The starting design is a 119-residue nanobody directed at a bacterial CMD domain protein. As modelled, it has no well-defined way of sitting on this target.

Target sequence: MTIFETTALQISGISETSKIGKIISKRSEIFKMSQKAENSVIFPRVCGAFPHELRAWIACYISKKANHIKLANKFLKNANKNATWTNPNCNTKIDLKILISFVDKVSNNTKDVEAKDITILQKAGLADEDIVRLCQLIAFVSFQIRVITGLELVNRGKNE

Starting nanobody: QVQLQESGGGLVQAGGSLRLSCAASGSVSGIINTGWYRQAPGKLRELVAAIFSDGGTIYADSVKGRFTISRDNAKNTVYLQMNSLKAEDTAVYYCNAGTMASGRFSSYWGQGTQVTVSS

Folding the sequences together gives this model.
Amino acid sequence: MTIFETTALQISGISETSKIGKIISKRSEIFKMSQKAENSVIFPRVCGAFPHELRAWIACYISKKANHIKLANKFLKNANKNATWTNPNCNTKIDLKILISFVDKVSNNTKDVEAKDITILQKAGLADEDIVRLCQLIAFVSFQIRVITGLELVNRGKNE
Amino acid sequence: QVQLQESGGGLVQAGGSLRLSCAASGSVSGIINTGWYRQAPGKLRELVAAIFSDGGTIYADSVKGRFTISRDNAKNTVYLQMNSLKAEDTAVYYCNAGTMASGRFSSYWGQGTQVTVSS
């Protein structure tokens, strides 16, 4: 996998042959590390409470709410893979309304997050390990949106 | 368990319009998003448009401004209004629904409907 197949560079529209792409090729390790982090939060080997499809859907939801439509599209495609690809060993019991409320609060109203929010998730049946996994997913997607937005701006400036 | 049935495909002249329908049946209360994907011969399936339970929408860049996704909750049906059709829009169009029911996320697909745009 080349760094130009990573989510960050693919969604930013940066090609290997462009001026900015050639510059980025000289500093490729950070993009490889970022892609490994994305894979760890979206497609972990051990799903815990959140199957890969649901993780991708959450990432899509966050991206859509941040109005990053290209990234939302990418994650929705991951969430909606062929039905025969369903992973039967991942089992979440959390109420969707509780999950979405927490995701919205952490991604859009972070300063308002309180201990009560964690207690609600615990009472909904999530182990502490899975609450951490959820927070890591939310934080990573927010980070990725900022990286991609910055890259899009740099790429647009180079092409004009 | 959700079943999706697409309809409304067909042959149309370039510049024309079609309206696709995706009727959902079964356990529809758990649907959190519904979308349209398309697959042209020799290409990967790509997202065209999606609508979420909160009413938010996303569109592929190639169709933005020409296609509109909408939902009729009373009929459990999602529509794709396709205007200003181009030869590049020729593909099999698939409906997809994501569900979250009984603590399980699932994804369901229709069988597809052919759209052919003649130049």

All structures and outcomes here come from computation, and none has been measured experimentally. Residues are numbered sequentially along each chain, without an antibody numbering scheme. Every substitution is in the nanobody, and each variant is compared with the incumbent, the best design up to that point.

## Variant 1: position 100

Met100 in CDR3 changes to Tyr, and predicted binding is stronger. Where the starting design has no settled placement, Tyr100 now rests against the target's Leu54. A rigid aromatic ring plausibly suits this hydrophobic spot better than a flexible methionine. This variant becomes the incumbent.

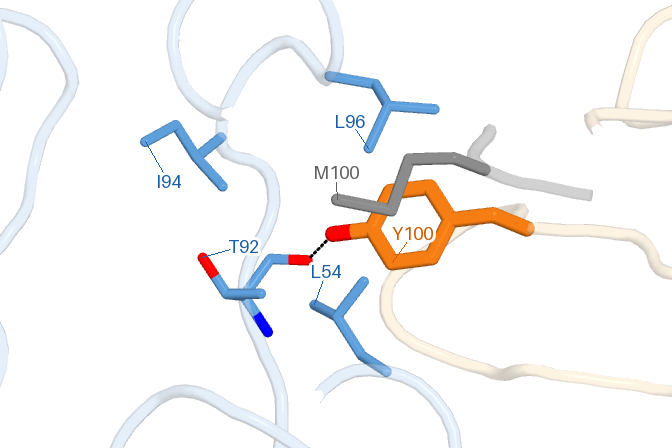
Met100 to Tyr near target Leu54, Thr92, Ile94 and Leu96, with the old side chain gray, the new one orange and target residues blue. Dashes in these pictures mark polar contacts in a single prediction; the description keeps to bonds found in a majority of the models.

## Variant 2: position 96

Substituting Asn96 to Arg in CDR3 ranks far lower. Asn96 hydrogen-bonds to the target's Asn80, whereas with arginine the nanobody cannot be placed reliably. A long, charged side chain probably fits poorly where a compact amide meets its partner. Asn96 stays.

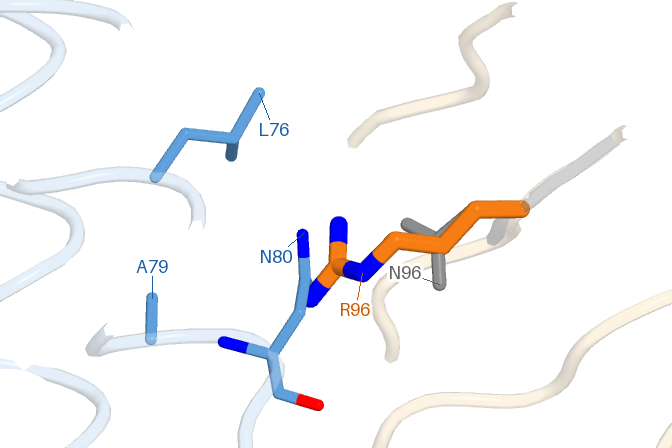
Asn96 to Arg, laid onto the earlier design's pose, near target Leu76, Ala79 and Asn80.

## Variant 3: position 107

With Ser107 to Asn in CDR3, predicted binding is essentially unchanged. Both side chains lie against the target's Asn80, and the amide adds no new interaction. The incumbent keeps its serine.

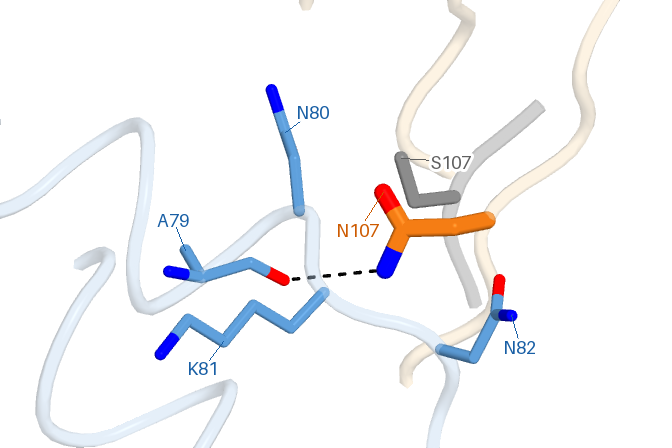
Ser107 to Asn beside target Ala79, Asn80, Lys81 and Asn82.

## Variant 4: positions 59, 104 and 107

Tyr59 to Val in CDR2 comes with Arg104 to Ile and Ser107 to Ile in CDR3, and predicted binding is improved. Position 59 still only grazes the target's Ile69, position 104 has no persistent partner before or after, and position 107 still leans on the target's Asn80. These contacts do not explain the gain, and no single substitution can take the credit. All three carry forward.

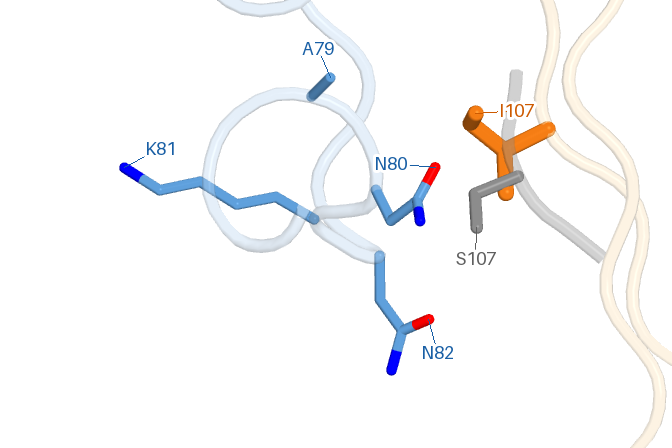
Ser107 to Ile beside target Ala79, Asn80, Lys81 and Asn82.

## Variant 5: positions 33, 54 and 59

This variant combines Asn33 to Met in CDR1 with Asp54 to Trp and Val59 to Leu in CDR2. It ranks far lower. In the incumbent, Asn33 hydrogen-bonds to the target's Trp57, Asp54 forms a salt bridge with the target's Lys64, and Val59 is peripheral. The variant has no dependable pose. Replacing the polar groups with larger, hydrophobic ones is a likely cause, though their effects cannot be separated. None is kept.

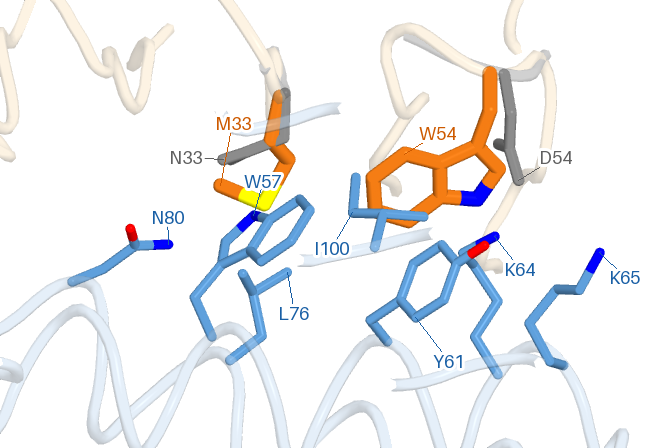
Asp54 to Trp and Asn33 to Met, laid onto the earlier design's pose, near target Trp57, Tyr61, Lys64 and Lys65.

## Variant 6: position 98

Gly98 to Asn in CDR3 makes predicted binding much stronger. Glycine has no lasting contact, but the new amide hydrogen-bonds to the target's Asn80. Other parts of the nanobody engage too: framework Tyr37 hydrogen-bonds to the backbone of target Leu76, the backbone of Leu47 bonds to target Asn73, and Ile58 settles against that same Asn73. A well-placed polar group appears to seat a whole face of the nanobody. This is the new incumbent.

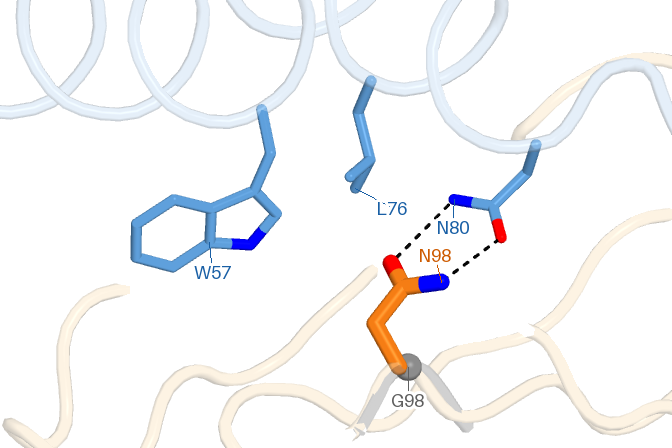
Gly98 to Asn among target Trp57, Leu76 and Asn80.

## Variant 7: positions 59, 96 and 103

Val59 to Met, Asn96 to His and Gly103 to Arg together reduce predicted binding. Met59 remains marginal, and His96 preserves the hydrogen bond to target Asn80. Arg103, replacing a CDR3 glycine that only brushes the target, lies along the target loop from Thr92 to Asp95 and forms a salt bridge with Asp95.

However, the nanobody's Ile32 loses target Leu96, and the backbone bonds from Leu47 to target Asn73 and from Phe105 to target Asn87 disappear. The new interactions may come at the expense of the wider fit. The incumbent stands.

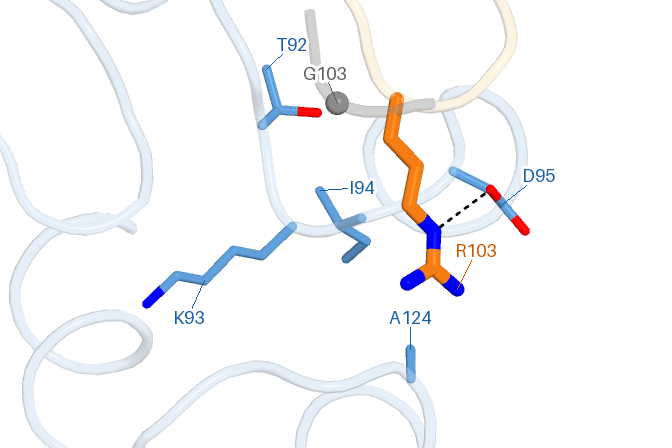
Gly103 to Arg beside target Thr92, Lys93, Ile94 and Asp95.

## Variant 8: position 33

Predicted binding is much weaker when Asn33 changes to Phe. Phenylalanine cannot reproduce the hydrogen bond to the target's Trp57, and no reliable placement emerges. This substitution, made alone, agrees with the methionine in variant 5 and suggests that the site needs a small polar side chain. Asn33 is retained.

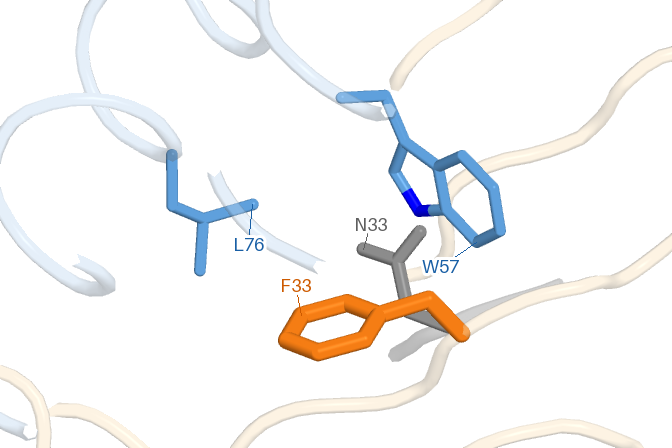
Asn33 to Phe near target Trp57 and Leu76.

## Variant 9: positions 102, 106 and 107

Ser102 to Tyr, Ser106 to Phe and Ile107 to Asn, all in CDR3, give a variant that ranks far lower. Tyr102 makes firmer contact with target Lys93, but Phe106 gives up the serine's hydrogen bond to target Thr86. Asn107 bonds to target Ala79 and Asn80, yet lacks the side-chain contact and backbone pairing that Ile107 has with target Trp85 in the current incumbent.

The nanobody's Tyr37 and Leu47 also lose their bonds to target Leu76 and Asn73. Loosening CDR3 from the target's loop may be responsible, though no one substitution can be blamed. All three are dropped.

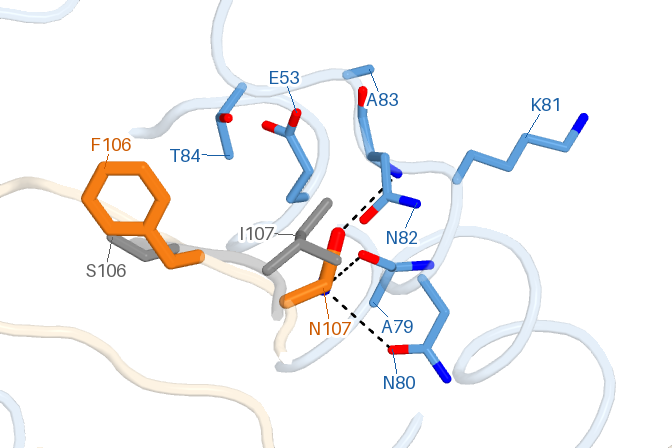
Ile107 to Asn and Ser106 to Phe near target Glu53, Ala79, Asn80 and Thr84.

## Variant 10: position 52

Phe52 to Leu in CDR2 weakens predicted binding. The phenylalanine ring contacts the target's Trp57, Cys60 and Lys64, while leucine keeps the latter two and trades Trp57 for Tyr61. The nanobody's Asp54 loses its salt bridge, and the Tyr37 and Leu47 hydrogen bonds go as well. The ring's reach to Trp57 seems to help position the surrounding interface, so Phe52 stays.

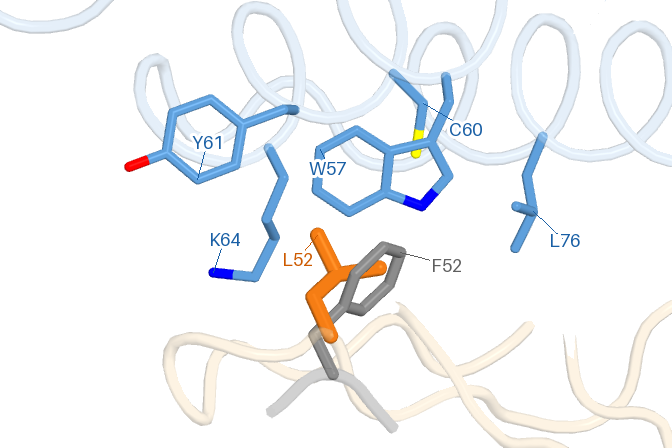
Phe52 to Leu among target Trp57, Cys60, Tyr61 and Lys64.

## Variant 11: positions 32, 52 and 96

With Ile32 to Phe in CDR1, Phe52 to Tyr and Asn96 to Ile, predicted binding is greatly reduced. In the incumbent, Ile32 fits against target Trp57 and Leu96, Phe52 also meets Trp57, and Asn96 bonds to target Asn80. The variant's placement is uncertain. Crowding around Trp57, the loss of an amide, or both could account for this, and the incumbent is unchanged.

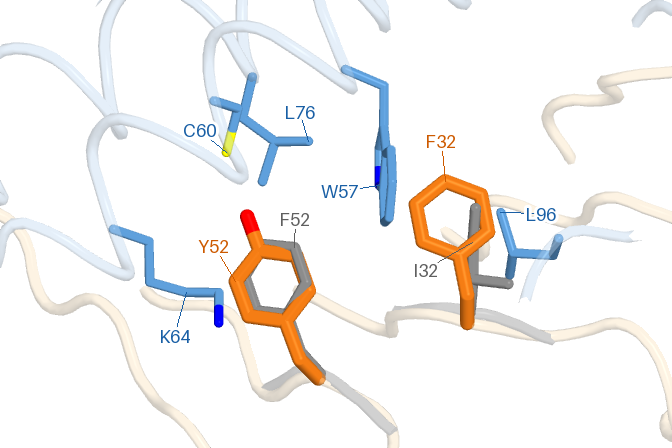
Phe52 to Tyr and Ile32 to Phe, laid onto the earlier design's pose, near target Trp57, Cys60, Lys64 and Leu96.

## Variant 12: position 56

Gly56 to Asp in CDR2 ranks about level with the incumbent. Glycine only skims the target's Lys64, whereas aspartate forms salt bridges with Lys64 and Lys65, and the nanobody's Asp54 now reaches Lys65 too. Charge pairs on exposed lysines often yield little, because water already solvates them well, and that may apply here. Gly56 remains.

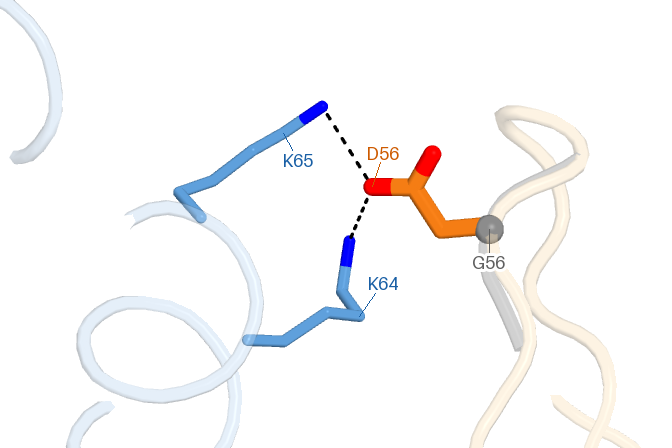
Gly56 to Asp beside target Lys64 and Lys65.

## Variant 13: positions 96, 98 and 104

Asn96 to Gly, Asn98 to Phe and Ile104 to Lys leave predicted binding far weaker. Both amides that bond to the target's Asn80 are removed, and the model finds no convincing arrangement. Ile104 has only slight contact with target Thr86 and Asn87, so the asparagines are the likelier explanation, although this combination cannot prove it. The variant is set aside.

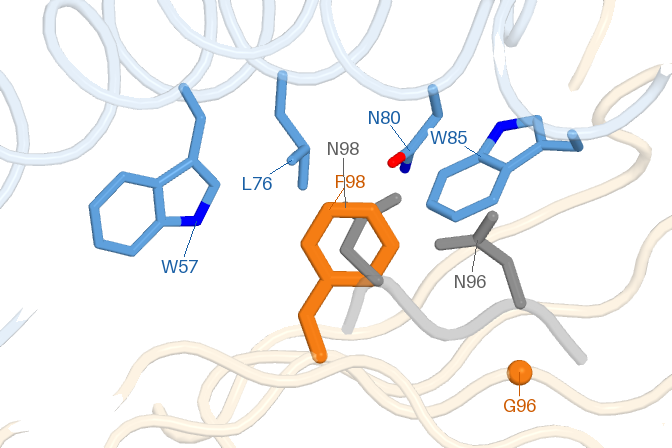
Asn98 to Phe and Asn96 to Gly near target Trp57, Leu76, Asn80 and Trp85.

## Variant 14: position 98

On its own, Asn98 to Leu ranks far lower. Leucine resembles asparagine in size and shape but cannot hydrogen-bond through its side chain to the target's Asn80, and the pose becomes unreliable. Filling the space is apparently not enough. The incumbent keeps Asn98.

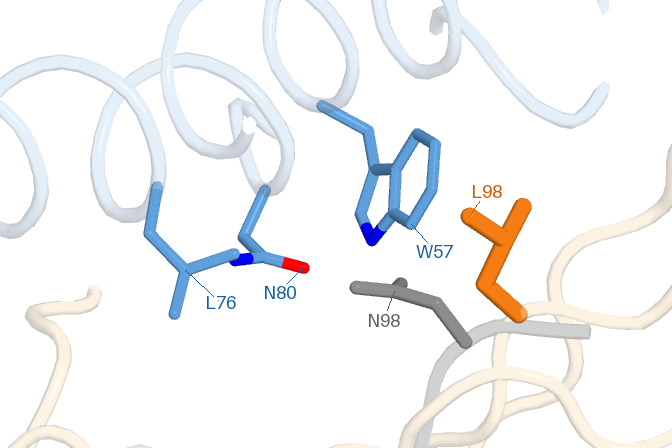
Asn98 to Leu near target Trp57, Leu76 and Asn80.

## Variant 15: position 98

Changing Asn98 to Thr greatly reduces predicted binding. Threonine makes only glancing contact with target Trp57 and Asn80, with no hydrogen bond. The nanobody's Asn96 also loses its bond to Asn80, and those of Tyr37 and Leu47 to target Leu76 and Asn73 vanish. Taken with glycine, leucine and phenylalanine, this suggests that the position needs both the reach and the polarity of asparagine, which stays.

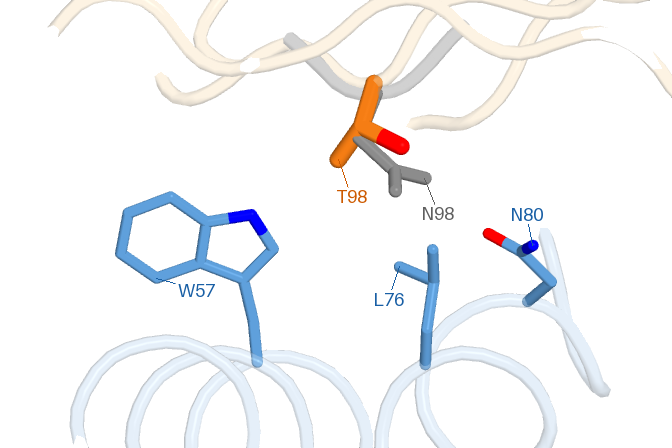
Asn98 to Thr near target Trp57, Leu76 and Asn80.

## Variant 16: positions 32, 56 and 58

Ile32 to Met, Gly56 to Ser and Ile58 to Gln together rank far lower. The nanobody adopts a different pose. Position 32 moves from target Trp57 and Leu96 to Lys64 and Leu76, and position 56 drifts from target Lys64 to Lys77. In CDR2, Ile58 lies against target Ile69, Ala72 and Asn73, whereas Gln58 bonds to target Asn80 and the backbone of Lys77. The isoleucines may help hold the original orientation, but neither is tested alone. Nothing carries forward.

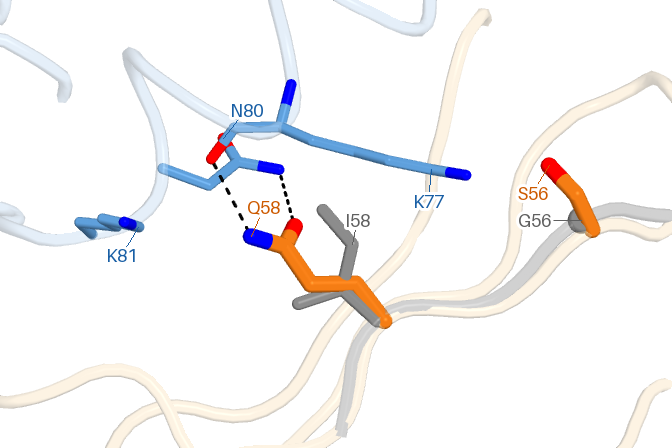
Ile58 to Gln and Gly56 to Ser, with the old binder laid onto the new pose, near target Lys77, Asn80 and Lys81.

## Variant 17: position 107

Ile107 to Leu gives weaker predicted binding. Leucine still touches the target's Asn80, but both the contact and the backbone bond with target Trp85 are gone. Further away, the nanobody's Tyr37 loses its bond to target Leu76, while Leu47 and Ile58 lose their bond and contact, respectively, with target Asn73. Isoleucine branches next to the backbone, which may favor the extended shape needed for pairing with Trp85. Ile107 is retained.

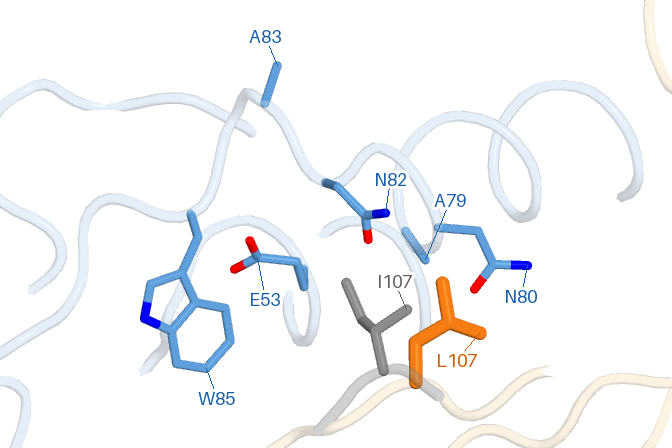
Ile107 to Leu near target Ala79, Asn80, Ala83 and Trp85.

## The final design and what the target wants

The best design overall is variant 6, which carries Tyr59 to Val, Gly98 to Asn, Met100 to Tyr, Arg104 to Ile and Ser107 to Ile. It ranks far higher than the start, and its interface is predicted with confidence.

Final nanobody: QVQLQESGGGLVQAGGSLRLSCAASGSVSGIINTGWYRQAPGKLRELVAAIFSDGGTIVADSVKGRFTISRDNAKNTVYLQMNSLKAEDTAVYYCNANTYASGIFSIYWGQGTQVTVSS

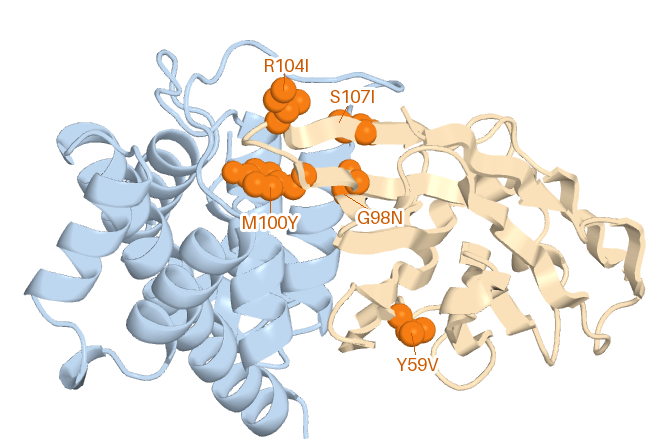
The whole final complex, with the target pale blue, the nanobody pale orange and side chains that differ from the start shown as orange spheres.

The predictions favor compact amides at the polar center of the interface: Asn96 and Asn98 for the target's Asn80, and Asn33 for its Trp57. Around these they favor closely fitting hydrophobic side chains, with Phe52 and Ile32 on target Trp57, Tyr100 and Phe105 on target Leu54, and Ile58 on target Ile69 and Ala72. Asp54 supplies a negative charge for target Lys64.

The favored CDR3 follows the target's loop, with Phe105 and Ile107 pairing through their backbones with target Asn87 and Trp85, and Ser106 bonding to target Thr86. Framework Tyr37, Leu47 and Trp109 extend the interface, though they are never substituted here. Positions 59 and 104 make little direct contact.

The predictions argue against bulky or nonpolar replacements for the central asparagines, against threonine at 98, and against leucine at 52 or 107. Extra salt bridges at the edge bring no clear gain, and new local contacts are worth little when the established fit is lost elsewhere.